The target is phosphoribosyl-AMP cyclohydrolase: MEARPLATPEEAWRIASSLRYRHIEGTVVAVVQDVETKEVLMVGHMDPIAVVLTLTTGLAHYYSTTRKRIWLKGETSGHYQIVKEFRSDCDGDAVVIKVVQIGAACHTGSRSCFESKYSLIKALKLSLRHG

Our starting binder is a nanobody: QVQLQESGGGLVQAGGSLRLSCAASGRTSSISLMGWFRQAPGTEREFVAAIGWNGDYTYYADSVKGRFTISIDKAKNTVYLQMNSLKPEDTAVYYCAALASSTRRGAYQYWGQGTQVTVSS

Folding the sequences together gives this model.
């Protein structure tokens, strides 16, 4: 279980420069999936340096909108995310990354930040009339 | 818009040292990442080193690790590349680059004019 670069530094710079950092504080949205189960583990933000570090180390880095800095996921807890795939969306303002999640993805201790502790809302099986 | 001006290039003997500077001006508050690239005649431009605009993250190409150090003086909006233990294969034009981001327009990439470094044996 060892991280491997996804890109050379030159390719990482090129990929980072091609993205559209138009969300909060100059970031793209990062959707994080478990590489095997495809479960969404968390959603984060990446600025250009977080993208470059993620691609060149193979370890997920995010921009913290609360702390106004880049952080290596797992740097304190050991719950790293080993990145196996990095894909931008059609607009270039979001990415999906597929990871091997070490330990819990969520600060609450849950494997996924979307582990339901509240009522799950599902679509009703009702016919709704729209004008 | 951001303007970048390199300086500090020159001729140096193998084993010697040189420090490059890159002064940034203009809308420098939008800069996220600064880097150094180099291009020798007949080759593709290659990555050398990068630093976060706030100085907290550095990355180096394998070919320069342990020999080159990138740093920043935020008070002067200036990025440095300290090059030690220079080899003839380090001979190239060195370019400073900036990657800036804006919530309105996405990413912008800016380049300096380049400074020649020549390492003689």
């Amino acid at each position: 279980m060892e991280a491997r670069p996804l890109a050379t530094p030159e390719e990482a710079w090129r990929i980072a420069s091609s993205l559209r950092y138009r969300h909060i504080e100059g970031t793209v949205v990062a959707v994080v999936q478990d590489v095997e189960t495809k479960e969404v583990l968390m959603v984060g933000h990446m600025d250009p340096i977080a993208v470059v570090l993620t691609l060149t180390t193979g370890l997920a880095h995010y921009y913290s909108t609360t702390r106004k800095r880049i952080w290596l996921k797992g740097e304190t807890s050991g719950h790293y995310q080993i990145v196996k795939e990095f894909r931008s969306d059609c607009d270039g303002d979001a990415v999906v990354i597929k990871v091997v999640q070490i330990g819990a993805a969520c600060h609450t201790g849950s494997r996924s930040c979307f582990e339901s502790k509240y009522s799950l809302i599902k679509a009703l099986k009702l016919s709704l009339r729209h004008g | 818009q951001v303007q970048l001006q390199e300086s500090g290039g020159g001729l140096v003997q193998a084993g010697g040292s040189l420090r490059l500077s890159c002064a940034a001006s203009g809308r420098t508050s939008s800069i996220s990442l600064m880097g150094w690239f180099r291009q020798a005649p007949g080759t593709e431009r290659e990555f050398v080193a990068a630093i976060g605009w706030n100085g907290d993250y550095t990355y180096y190409a394998d070919s320069v690790k342990g020999r080159f150090t990138i740093s920043i003086d935020k008070a002067k909006n200036t990025v440095y590349l300290q090059m030690n233990s220079l080899k003839p294969e380090d001979t190239a034009v060195y370019y400073c680059a900036a990657l800036a981001s804006s919530t309105r327009r996405g990413a912008y990439q800016y380049w300096g004019q380049g400074t020649q470094v020549t390492v003689s044996s």

Residues are numbered sequentially along each chain, not by an antibody scheme. Every structure and outcome here is computed, inferred from predictions rather than measured.

The site spans two target helices, one carrying P9, W13 and S17, the other P48, I49 and L53, plus a loop carrying Y21. The binder surrounds the target's W13 with L33, F37, A50, A97 and L99, and hydrogen-bonds to it through Q109. Its CDR2 tyrosines, Y57 and Y59, reach the second helix.

In the first variant, A100->V + S101->T, the predicted interaction is strengthened. Both positions are in CDR3. Residue 100 makes no steady contact before or after, and threonine meets the target's Y21 and P48 just as serine does. The binder's L33 picks up P48, while L99 loses the target's A16 and T103 loses E25. Neither mutation can be credited alone, and the pair becomes the current lead.

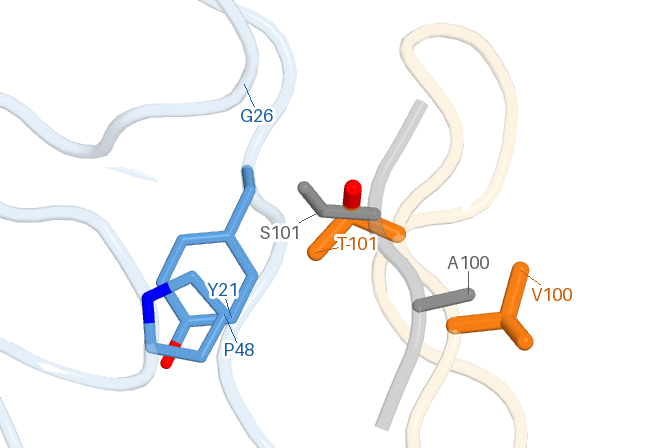
A100->V + S101->T near target Y21, G26 and P48, with old side chains gray, new ones orange and target residues blue. These views use one predicted model apiece and draw its polar contacts as dashes; only those that persist from model to model count as bonds in the text.

L99->R renders the binder far less potent in the prediction. This CDR3 leucine lies against the target's W13, S17 and P48, whereas arginine yields no reliable complex. A long, charged side chain probably suits this largely nonpolar spot poorly.

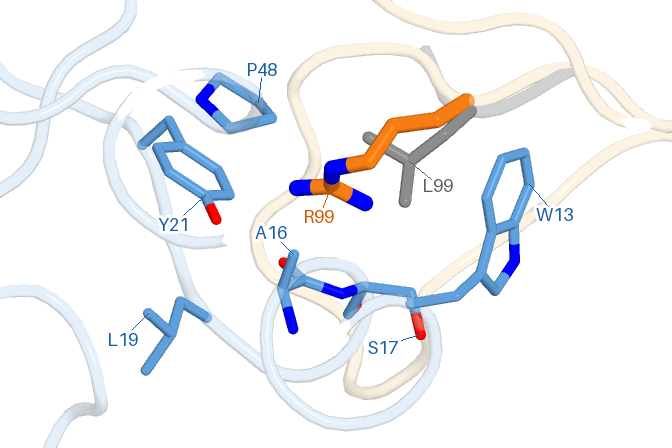
L99->R laid onto the earlier pose, with target W13, S17 and P48.

L33->W, placed in the current lead, shifts predicted binding very unfavorably. This CDR1 leucine sits between the helices, touching the target's W13, P48 and I49. With tryptophan the binder cannot be placed with confidence, perhaps because the double ring does not fit.

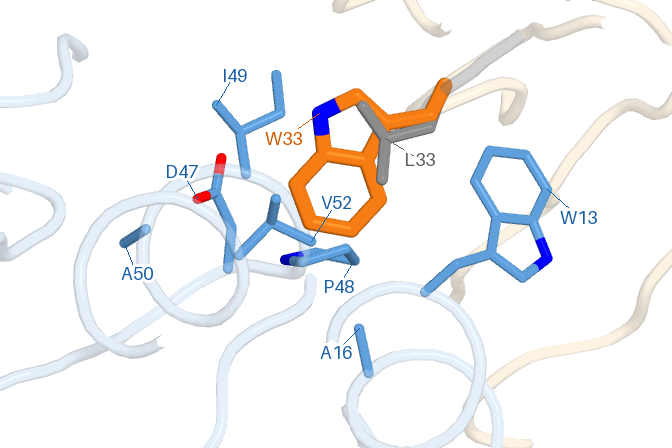
L33->W laid onto the earlier pose, with target W13, P48 and I49.

The modelled interaction of the S32->V variant keeps about the strength of the current lead. Next door in CDR1, serine touches the target's P48, and valine reaches I49 as well. That extra nonpolar contact brings no clear benefit, so serine stays.

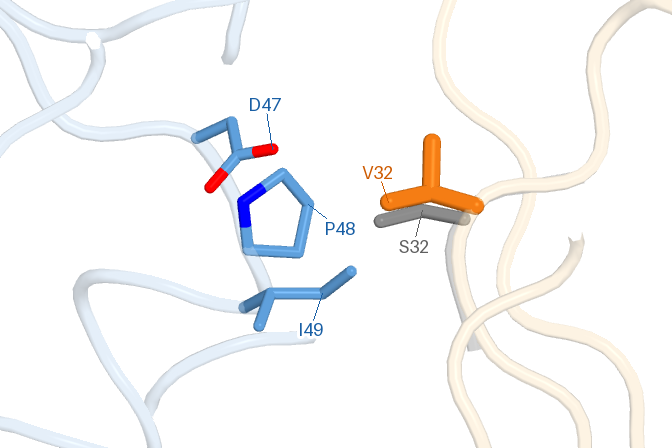
S32->V beside target D47, P48 and I49.

T101->S + Q109->E is expected to raise affinity. The restored serine keeps the target's P48 and trades Y21 for G26. Glutamate, late in CDR3, still hydrogen-bonds to W13 and rests on S17, though it gives up glutamine's hydrogen bond to S17. Meanwhile the binder's L99 regains A16, and its Y108 now touches the target's R20 and hydrogen-bonds to the backbone of Y21. The loop may be better seated, but we cannot say which mutation is responsible. Both are carried forward.

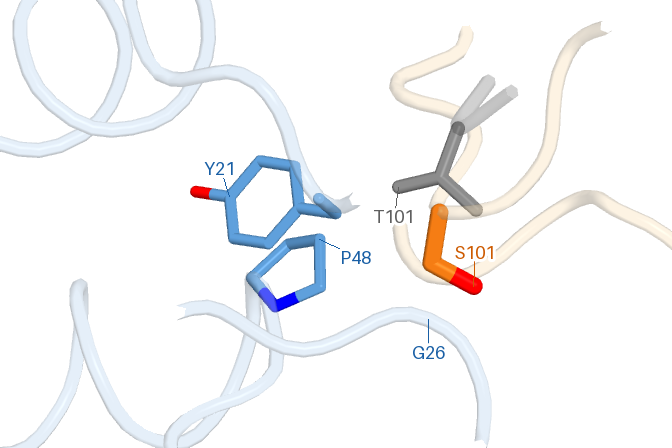
T101->S beside target Y21, G26 and P48.

In the L99->I variant, the computed interaction is strengthened. Leucine at this stage touches the target's W13, A16 and S17, and isoleucine keeps all three while adding P48. The size and greasiness are unchanged, so the earlier branch point probably fits better between the helices. Isoleucine joins the current lead.

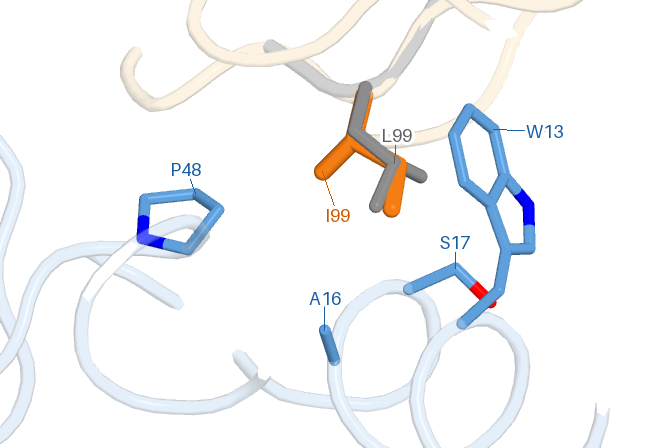
I99 replacing L99 among target W13, A16, S17 and P48.

I99->T + E109->P is predicted to make the binder far less potent. No dependable complex emerges. Threonine puts a smaller, polar group where isoleucine bridges the helices, and proline cannot offer glutamate's hydrogen bond to the target's W13. Either change could be to blame, or both.

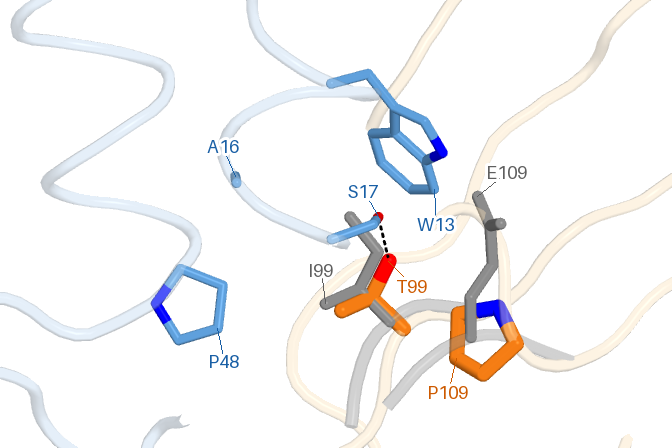
I99->T + E109->P with target W13, A16, S17 and P48.

G35->T + Y57->H shifts modelled binding sharply for the worse. The binder's G35, in CDR1, only grazes the target's W13, while its Y57 covers I49, L53 and I70. The variant's placement is uncertain. Threonine might crowd W13, or histidine might cover that hydrophobic patch less well, and this pair cannot separate the two.

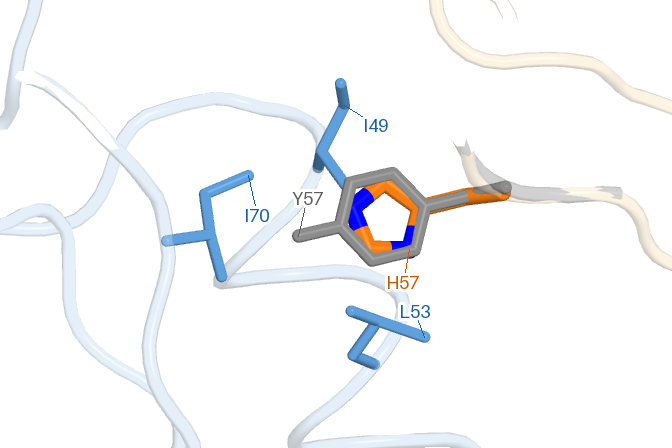
Y57->H laid onto the earlier pose, with target I49, L53 and I70.

The predicted interaction of the L33->M variant loses strength against the current lead. Both side chains touch the target's W13, P48, I49 and V52, although the binder's Y59 loses V52. The contacts explain little here, but flexible methionine may fill the space less snugly.

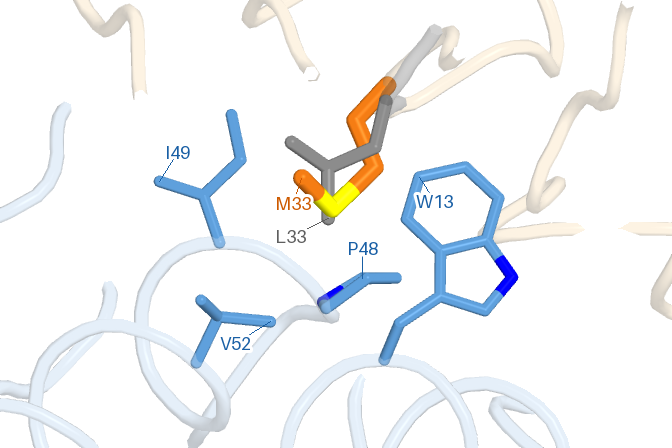
L33->M among target W13, P48, I49 and V52.

S101->Y is expected to lower affinity greatly. Tyrosine keeps serine's contacts with the target's G26 and P48 and adds Y21, and the binder's A107 gains S17 and Y21. However, the binder's Y108 loses its hold on R20 and Y21, including the backbone hydrogen bond. The ring appears to be accommodated at the cost of rearranging CDR3.

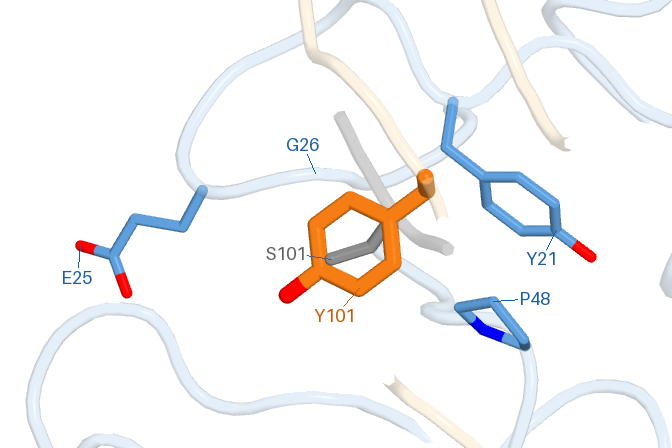
S101->Y beside target Y21, E25, G26 and P48.

In the S32->Y variant, the modelled interaction is much weakened. Serine touches only the target's P48, while tyrosine also reaches D47 and G26 and hydrogen-bonds to the G26 backbone. Yet the binder's L33 loses P48, I99 loses A16 and S101 loses G26. Since valine is tolerated, bulk that displaces these neighbors is the likely problem.

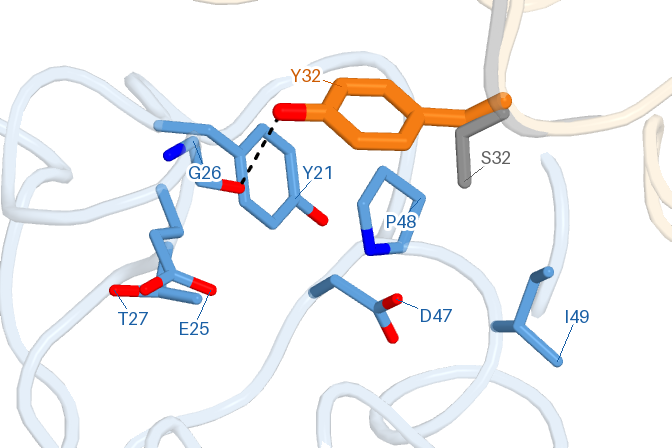
S32->Y with target G26, D47, P48 and I49.

I99->Y renders the binder far less potent, as computed. Isoleucine's fit against the target's W13, A16, S17 and P48 gives way to a complex too uncertain to interpret. Together with arginine, this suggests a space that takes a compact aliphatic side chain but not a larger, more polar one.

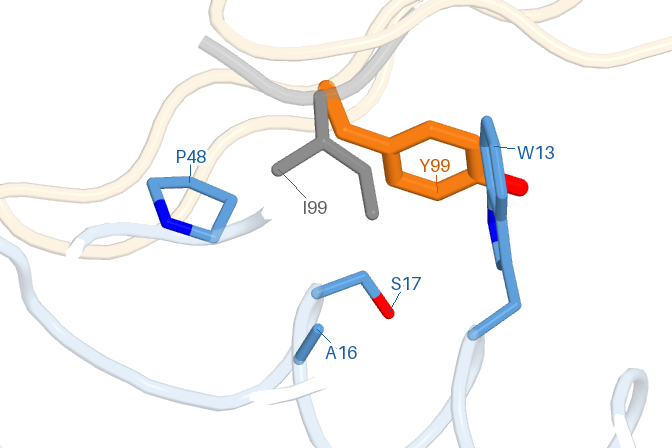
I99->Y laid onto the earlier pose, with target W13, A16, S17 and P48.

Y59->W shifts predicted binding favorably. This CDR2 tyrosine touches the target's P9 and V52. Tryptophan keeps both, extends over L53 and T56, and hydrogen-bonds to T56. There seems to be room here for a broad ring that combines nonpolar cover with a polar contact, and it enters the current lead.

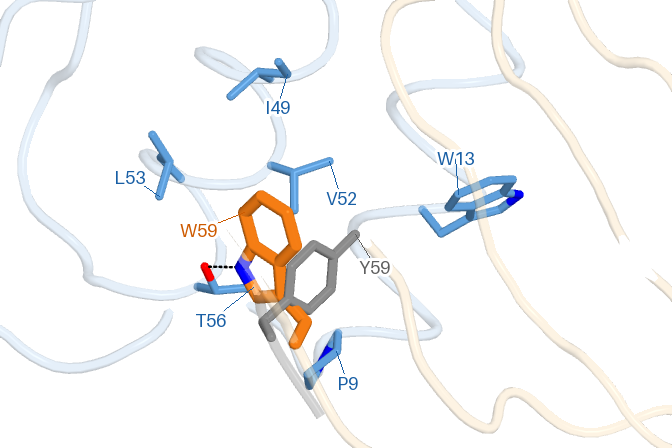
Y59->W with target P9, V52, L53 and T56.

The computed interaction of the L33->F variant loses strength. Phenylalanine retains leucine's contacts with the target's W13, P48 and I49 and adds V52, so lost contacts are not the explanation. As with methionine and tryptophan, the shape may simply suit the gap less well, and leucine stays.

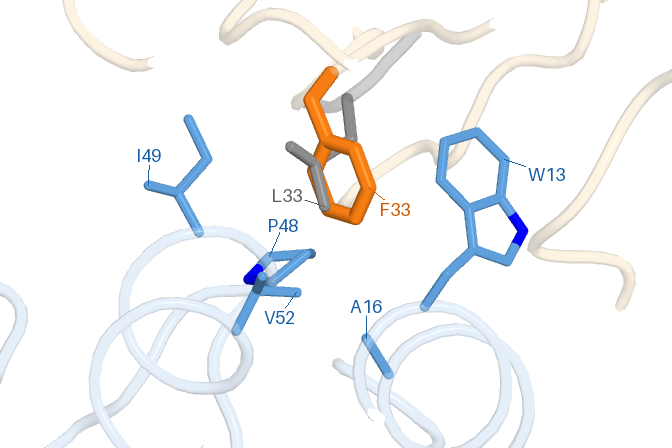
L33->F among target W13, P48, I49 and V52.

L33->M + Y57->H is expected to leave affinity roughly intact. Methionine adds the target's V52 to leucine's contacts, and histidine meets I49 and L53 as tyrosine does. The binder's S101 gains Y21, but backbone hydrogen bonds from its F47 to the target's E10, and from its Y108 to Y21, disappear. Histidine is thus tolerable here, which casts suspicion on G35->T in the earlier pair, although the background differs. The current lead is unchanged.

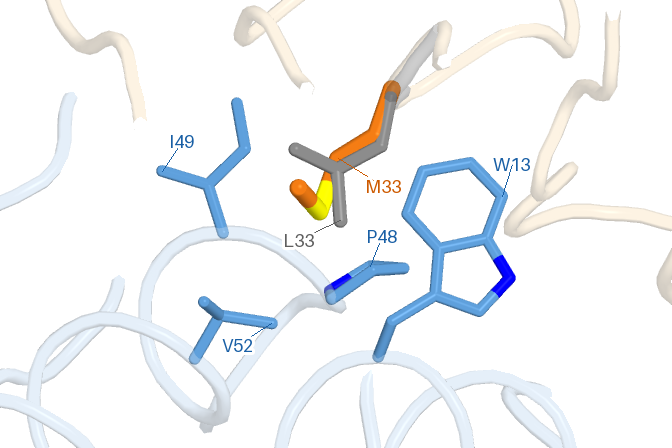
L33->M beside target W13, P48, I49 and V52.

The best design overall carries L99->I + A100->V + Q109->E + Y59->W, has a confidently modelled interface, and is predicted to bind far better than the start: QVQLQESGGGLVQAGGSLRLSCAASGRTSSISLMGWFRQAPGTEREFVAAIGWNGDYTWYADSVKGRFTISIDKAKNTVYLQMNSLKPEDTAVYYCAAIVSSTRRGAYEYWGQGTQVTVSS

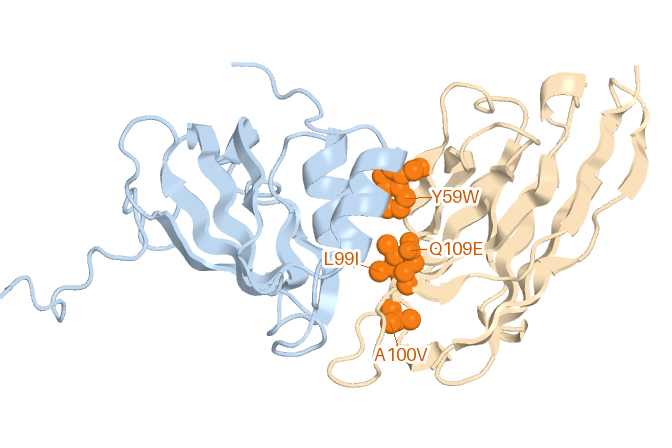
The final complex, with the target pale blue, the binder pale orange and side chains that differ from the start as orange spheres.

So what does this target want? The predictions favor compact hydrophobic side chains around its W13 and P48, with leucine at binder position 33 and isoleucine at 99, supported by F37, A50 and A97. They favor tryptophan at 59, reaching from the target's P9 to T56, and a ring at 57 over I49 and L53. The preferred design also hydrogen-bonds to W13 through E109 and to the Y21 backbone through Y108, though neither bond's contribution is isolated.

The predictions also favor small residues at binder positions 32 and 101, and keeping glycine at 35 looks prudent. They argue against arginine at 99 and aromatic rings at 32, 33, 99 or 101, where even added contacts can come with weaker predicted binding.